Scientist: What is the target?

Colleague: A phospholipase D-like domain-containing protein from Brevundimonas, possibly just one domain of it.

Scientist: And the site?

Colleague: It spans a helix running from Arg107 to Arg119, strand residues including Tyr74 and Leu101, and loops carrying His71, Ser72, Phe89 and Phe91. All structures and outcomes here are model predictions, so experiments might show something different.

Scientist: The target sequence is: MTAQLDLAREEVLVMAFLFSNGRMVNALNRAAARGVRVRMVVSDMREGHPRVRAVQQRGVEVMTRDNLTQHSKYLVIDRRLVITGSQNFTFASQSNSENTLVIDDPRTVAAYVRNWERRAAGSRPARDRPMEQPQDAES

The starting design, an 87-residue minibinder, is: MIKVTLSVRIVIDAPASKVQYLDPREGRLRVEAVGRWNLEIPDTPAARAEVLAKGRAIAEEWVANIREVLPGGKDDGVTFTVELTRQ

The predicted pose of the binder on its target:
Amino acid sequence: MTAQLDLAREEVLVMAFLFSNGRMVNALNRAAARGVRVRMVVSDMREGHPRVRAVQQRGVEVMTRDNLTQHSKYLVIDRRLVITGSQNFTFASQSNSENTLVIDDPRTVAAYVRNWERRAAGSRPARDRPMEQPQDAES
Amino acid sequence: MIKVTLSVRIVIDAPASKVQYLDPREGRLRVEAVGRWNLEIPDTPAARAEVLAKGRAIAEEWVANIREVLPGGKDDGVTFTVELTRQ
């Protein structure tokens, strides 16, 4: 997943939180540092979450929306590549940090962009303040 | 212990008219995507069944996520296969 983010040139759209670990936070921050426009929609229940704040403080445009009921977690890179996936796969002591699906079909990518745009509509900038409790990681 | 590859393959194969956000006049959408994991597992039927069950759970989650973004119904042409192969 992070290798694809390191290749982003213009834009990354992020839906919900995909990211249960610091590697994704770091990859998004590297993209923002390169001048890539990174825009994220999260549930208002995640506003102030440490991982959300970590990217917000580095220039990722974080928006929040009340009652975001979409459970899909995905990102769209340069409007040409969708990355989506499940949580970590673990078997015995063997663990993969993320299991992801990569989609590059242009029509499918366009559908994900439109989904993102519909969820971003009516969203507001997320507040940059710590929350007292960890947000529920409902997915 | 044996070395195996778990493969999860997703296929979307549906008329554009059944895919949300597409122009219904664009014919058919066919997309394939594959996830692969290399694992070392005990050489037992129980270990193989457990890995396959985890693979199916991953596939079902991927399909559910795709269906949330694309068509909302069950008639959407999204299918999966899960395979475990010895290296």
């Amino acid at each position: 997943m992070t290798a694809q983010l390191d290749l982003a040139r213009e834009e990354v759209l992020v839906m919900a939180f995909l990211f249960s670990n610091g590697r994704m936070v770091n990859a998004l921050n590297r993209a923002a540092a390169r001048g890539v426009r990174v825009r994220m929609v999260v549930s208002d229940m995640r506003e102030g979450h440490p991982r959300v704040r970590a990217v917000q403080q580095r220039g990722v445009e974080v928006m929040t929306r009340d009652n975001l009921t979409q459970h899909s977690k995905y990102l769209v890179i340069d409007r040409r590549l969708v990355i989506t996936g499940s949580q970590n796969f673990t078997f015995a002591s063997q663990s993969n940090s993320e299991n992801t699906l990569v989609i590059d079909d242009p029509r499918t990518v366009a559908a994900y962009v439109r989904n993102w745009e519909r969820r971003a509509a009516g969203s507001r900038p997320a507040r940059d303040r710590p929350m007292e409790q960890p947000q529920d990681a409902e997915s | 212990m044996i070395k195996v590859t778990l493969s999860v393959r997703i296929v979307i194969d549906a008329p554009a008219s059944k895919v949300q956000y597409l122009d219904p006049r664009e014919g058919r959408l066919r997309v394939e995507a594959v996830g692969r994991w290399n694992l070392e597992i005990p050489d037992t039927p129980a270990a193989r069944a457990e890995v396959l069950a985890k693979g199916r759970a991953i596939a079902e989650e991927w399909v559910a996520n795709i269906r949330e973004v694309l068509p909302g119904g069950k008639d959407d042409g999204v299918t999966f296969t899960v395979e475990l192969t010895r290296q």

In the predictions, does the binder's Gly35Ala mutant gain or lose affinity?

Colleague: It gains a great deal of predicted affinity and becomes the current lead. Gly35, in the second strand, has no steady target contact, and alanine only grazes target Thr100. That hardly explains the gain; perhaps replacing flexible glycine steadies the strand.

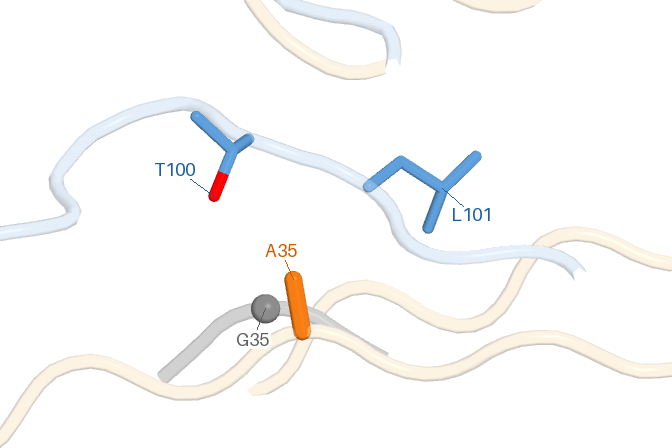
Gly35Ala, with the old residue in gray, the new one in orange, and target Thr100 and Leu101 in blue. In every panel, a dashed line is a polar contact in that particular model; the text follows the consensus of the predictions, so the two can differ.

Scientist: Does Ile58Glu + Glu68Ile hurt predicted binding?

Colleague: Yes, badly, and the model cannot place this binder with confidence. In the current lead's first helix, Ile58 rests against target Phe89, while Glu68 hydrogen-bonds to target His71 and Ser72. Putting a charge beside an aromatic ring and removing those bonds could each be costly.

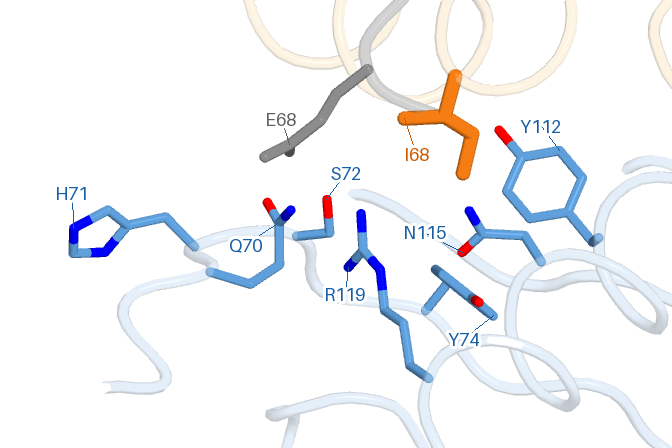
Glu68Ile, with target residues including Gln70, His71, Ser72 and Arg119.

Scientist: Is Asn38Asp favourable or unfavourable for binding?

Colleague: Neither; it looks neutral in the model, so Asn38 stays. This second-strand residue only brushes target Gln94, and aspartate finds no steady partner.

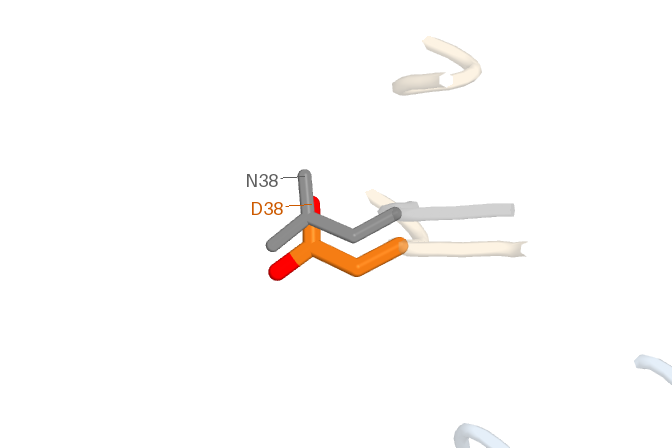
Asn38Asp, with no target residue close enough to be drawn.

Scientist: Is Lys54Ile + Asn65Asp an improvement over the current lead?

Colleague: No, it's a predicted step backward. Both sit in the first helix. Isoleucine keeps lysine's contact with target Phe89 and adds Phe91, while aspartate keeps asparagine's contacts with target Ser72. Elsewhere, binder Tyr21 loses touch with target Asn115. These small differences don't clearly explain the decline.

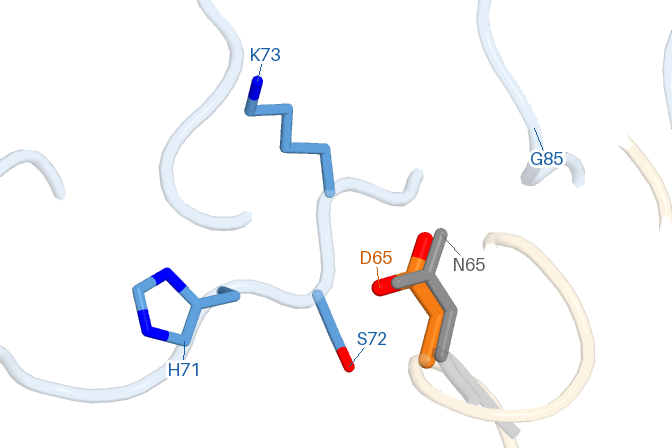
Asn65Asp, with target His71, Ser72, Lys73 and Gly85.

Scientist: Does Lys18Glu + Tyr21Asp + Pro71Phe gain or lose affinity?

Colleague: It gains predicted affinity, and all three loop changes enter the current lead. Tyr21 lies against target Ala111, Arg114 and Asn115. Aspartate keeps the Arg114 contacts, including a backbone hydrogen bond, and adds a salt bridge to target Arg118. An acid plausibly suits this arginine-rich helix. Binder positions 18 and 71 make no steady target contact before or after, but could still contribute indirectly.

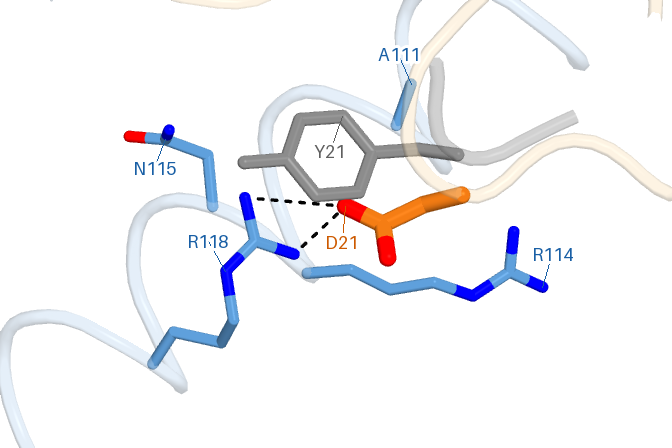
Tyr21Asp, with target Ala111, Arg114, Asn115 and Arg118.

Scientist: On this new background, does Asn38Asp hurt?

Colleague: No, predicted binding is essentially unchanged, and the change is left out. Asn38 now skims target Asn96, and aspartate again has no steady contact, suggesting a position peripheral to the interface.

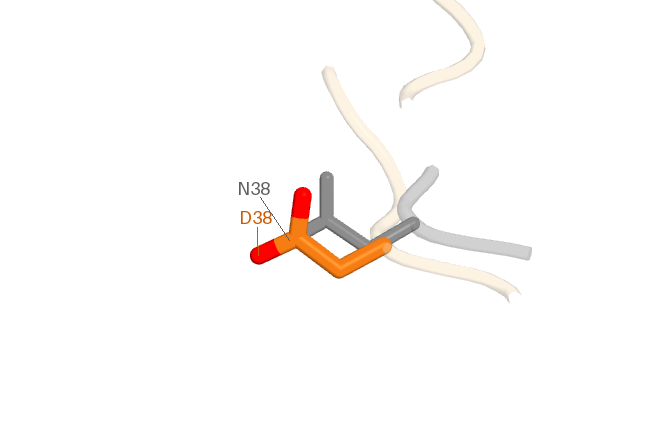
Asn38Asp on the new background, with no target residue near enough to show.

Scientist: Is Ala47Phe favourable or unfavourable?

Colleague: Neither; the prediction is neutral, so alanine stays. Ala47, in the first helix, just reaches target Phe91, and phenylalanine makes fuller contact. Aromatic rings often pair well, but this added contact brings no evident benefit.

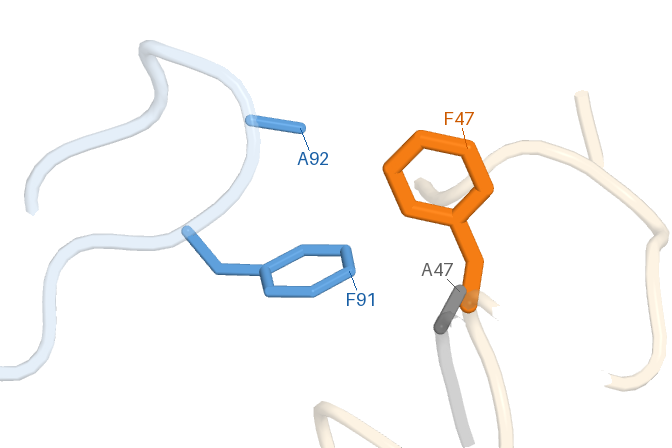
Ala47Phe, with target Phe91 and Ala92.

Scientist: Is Pro42Phe + Val51Arg an improvement?

Colleague: No, it's predicted to be on par, and neither is kept. Loop residue Pro42 touches target Phe91, whereas phenylalanine there has no steady contact. In the first helix, arginine meets Phe91 just as Val51 does. Binder Leu6, Trp37 and Leu39 pick up that ring as Ile41 lets go, so it seems to accept alternative partners.

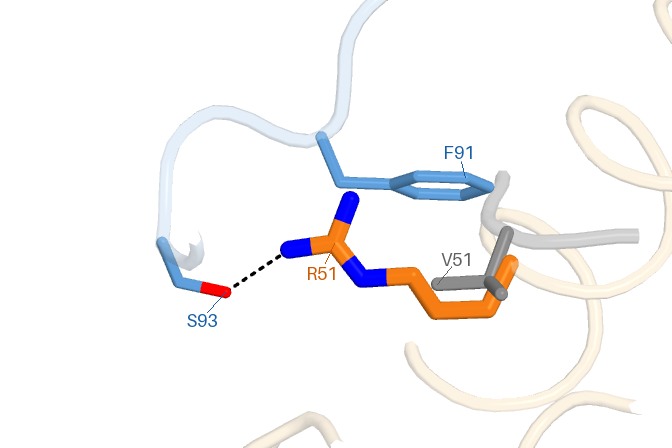
Val51Arg, with target Phe91 and Ser93.

Scientist: Does Ala47Ile gain or lose affinity?

Colleague: Neither; computed affinity is about the same, and the current lead stands. Like phenylalanine, isoleucine reaches target Phe91 more fully than alanine does. Extra hydrophobic bulk here apparently earns little, whether aromatic or branched.

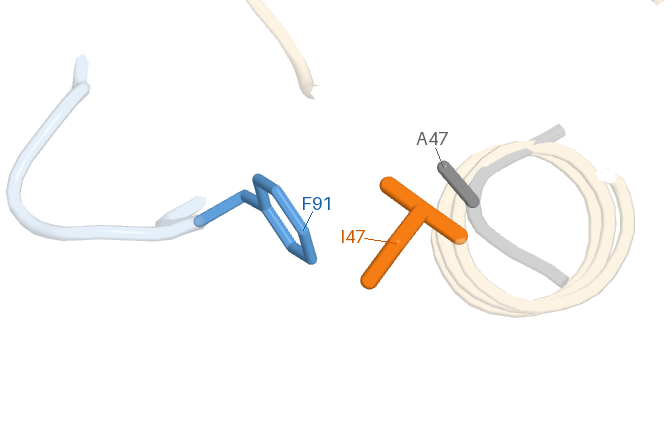
Ala47Ile, with target Phe91.

Scientist: Does Asp21Glu + Trp62Ile hurt?

Colleague: No, it helps predicted binding, and this mutant becomes the current lead. The longer glutamate retains the Arg114 contacts and Arg118 salt bridge, and also reaches target Ala111. In the first helix, Trp62 touches target Thr84, Thr100 and Leu101 and hydrogen-bonds to the Thr84 backbone. Isoleucine gives up that bond and sits against target Gly85 and Leu101, while binder Leu6, Trp37 and Leu39 engage Phe91. The smaller side chain may seat better, though either change could be responsible.

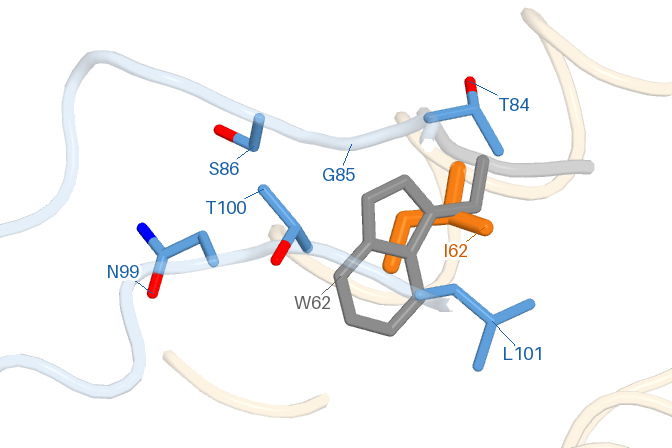
Trp62Ile, with target residues including Thr84, Gly85, Thr100 and Leu101.

Scientist: Is Glu18Lys + Glu21Asp + Ile62Trp favourable or unfavourable?

Colleague: Unfavourable in the model, so the current lead stays. Position 18 still has no steady contact, and aspartate preserves glutamate's contacts at 21. Tryptophan regains its bond to target Thr84, but binder Leu6, Trp37 and Leu39 lose target Phe91. That fits the idea that bulk at 62 alters the seating, without isolating it.

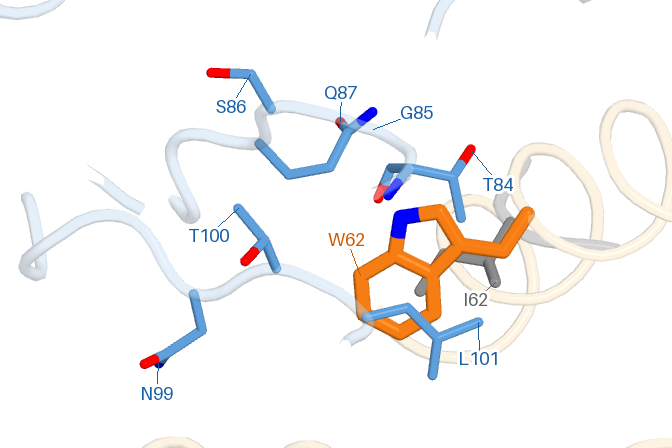
Ile62Trp, with target residues including Thr84, Gly85, Thr100 and Leu101.

Scientist: Is Glu61Gln + Val69Trp an improvement?

Colleague: No, it's a large predicted step backward, and the binder shifts position. Both are first-helix changes. Glu61 forms a salt bridge with target Lys73 and a hydrogen bond with Ser86; neutral glutamine loses these and meets target Gln70 and His71 instead. Val69 nestles against target Tyr74, Tyr112 and Asn115, while tryptophan trades Tyr74 for Ala111. Lost charge pairing, crowding or both may be to blame.

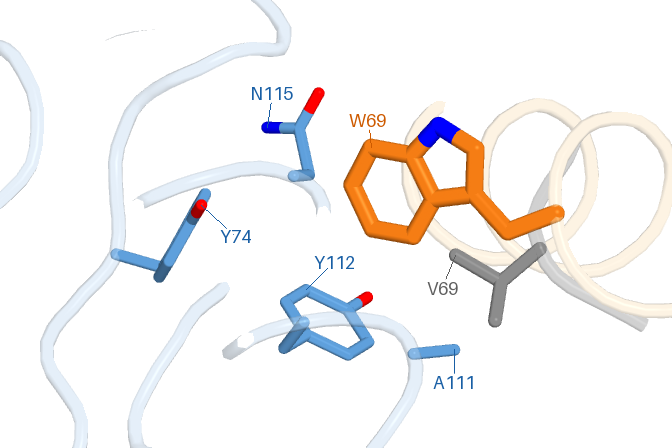
Val69Trp, with the old binder laid onto the new pose, and target Tyr74, Ala111, Tyr112 and Asn115.

Scientist: Does Leu29Lys + Asn65Val + Glu68Gln gain or lose affinity?

Colleague: It loses much predicted affinity and is set aside. Leu29, in the second strand, lies along target Arg107; lysine pairs with target Asp105 but brings positive charge near that arginine. Valine touches target Ser72 but lacks Asn65's hydrogen bonds to target His71 and Gly85. Glutamine keeps a bond to Ser72 but loses Glu68's bond to target Thr69 and salt bridge to Arg119. This mutant alone cannot separate those effects.

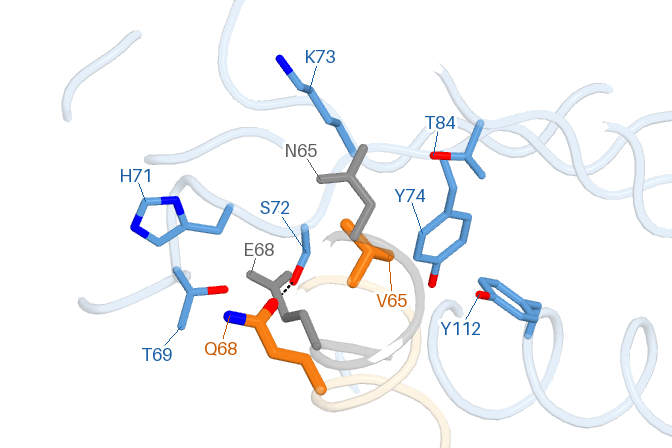
Asn65Val + Glu68Gln, with target residues including Thr69, His71, Ser72 and Lys73.

Scientist: Does Arg28Val + Ala35Asp + Asn65Asp hurt?

Colleague: Yes, it hurts predicted binding, so none is kept. In the second strand, valine preserves Arg28's backbone hydrogen bond to target Arg107, which needs no particular side chain. Aspartate at 35 grazes target Thr100 and Leu101 as alanine does, but puts charge near that leucine and target Glu98. Asp65, whose side chain cannot donate hydrogen bonds, loses those to His71 and Gly85. Both mutants carrying it fare worse, though always alongside other changes.

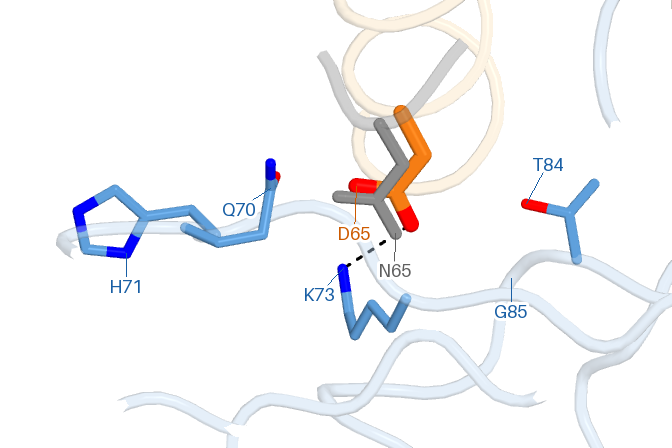
Asn65Asp, with target Gln70, His71, Lys73, Thr84 and Gly85.

Scientist: Is Ser7Thr + Glu21Asp + Ala64Asp favourable or unfavourable?

Colleague: Unfavourable, by prediction, and the current lead holds. Position 7, in the first strand, has no steady target contact either way, and Asp21 keeps glutamate's contacts. In the first helix, Ala64 touches target His71, while aspartate loses that contact. Binder Trp37 and Ile58 also come away from target Phe91. Those losses may matter, but no single change can be blamed.

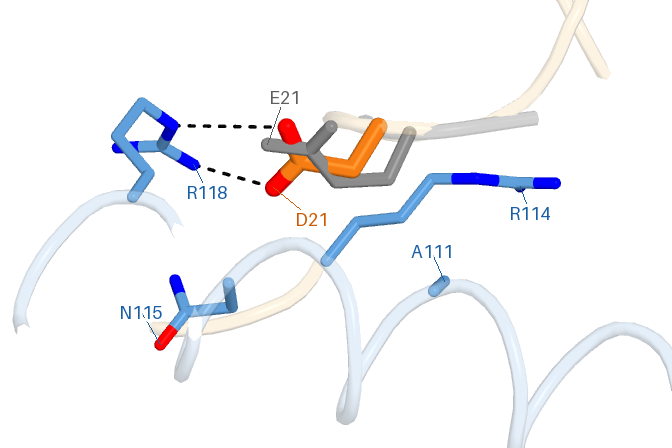
Glu21Asp, with target Ala111, Arg114, Asn115 and Arg118.

Scientist: Is Leu29Lys alone an improvement?

Colleague: No, it's a major predicted setback. Lysine again replaces leucine's contact with target Arg107 by a salt bridge to Asp105, close to the arginine's like charge. Farther away, binder Asn65 loses its hydrogen bond to target His71, and Glu68 loses packing against His71 and Ser72. The new bridge apparently cannot repay the repulsion and lost packing. This change could account for the earlier decline with Asn65Val + Glu68Gln, leaving their own effects uncertain.

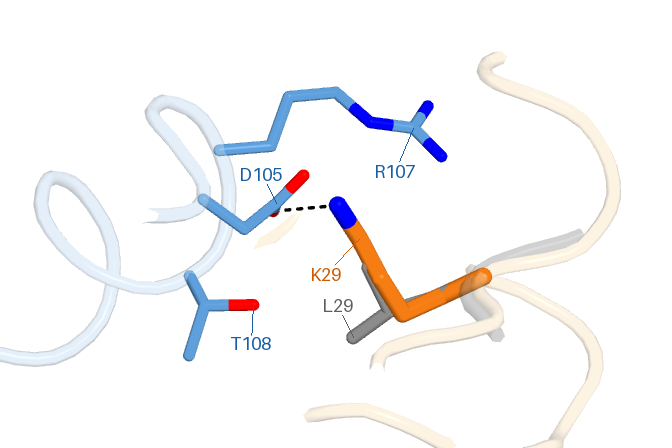
Leu29Lys, with target Asp105, Arg107 and Thr108.

Scientist: Which design comes out best overall?

Colleague: The current lead, carrying Lys18Glu + Tyr21Glu + Gly35Ala + Trp62Ile + Pro71Phe relative to the start. It is predicted to bind far better than the starting design, with a confidently modelled interface.

Its sequence is: MIKVTLSVRIVIDAPASEVQELDPREGRLRVEAVARWNLEIPDTPAARAEVLAKGRAIAEEIVANIREVLFGGKDDGVTFTVELTRQ

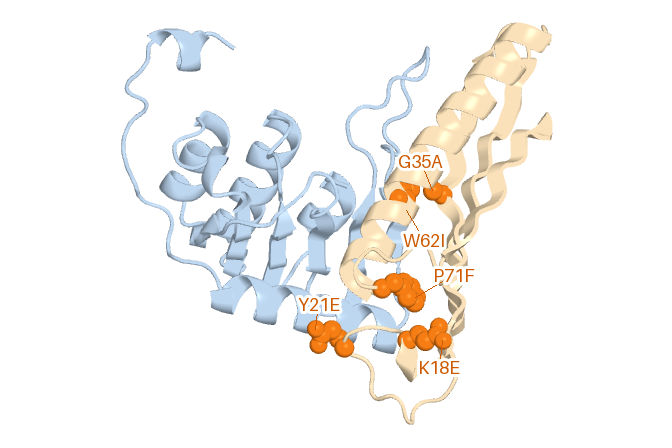
The final complex, with the target pale blue, the binder pale orange, and side chains that differ from the start as orange spheres.

Scientist: So what does this target want from a binder?

Colleague: On the binder's second strand, the predictions favor alanine over glycine at 35, and leucine over lysine at 29, beside target Arg107. Those preferences come from single changes and are the clearest.

The rest is inferred from combined changes and contacts. The predictions favor an acid at binder position 21, facing target Arg118, and a compact hydrophobic side chain at 62, against target Leu101. Binder Leu6, Trp37, Leu39 and Ile58 give target Phe91 nonpolar company. Along the first helix, the favored design keeps Glu61 for target Lys73, Asn65 for His71 and Gly85, Glu68 for Ser72 and Arg119, and small Val69 against Tyr74 and Tyr112.

Scientist: And what should a design avoid?

Colleague: The predictions argue against positive charge at binder position 29 and, less certainly, against acids at 35, 58, 64 or 65, tryptophan at 69, and removing the charges at 61 or 68. An acid at 38 or extra bulk at 47 offers no predicted gain.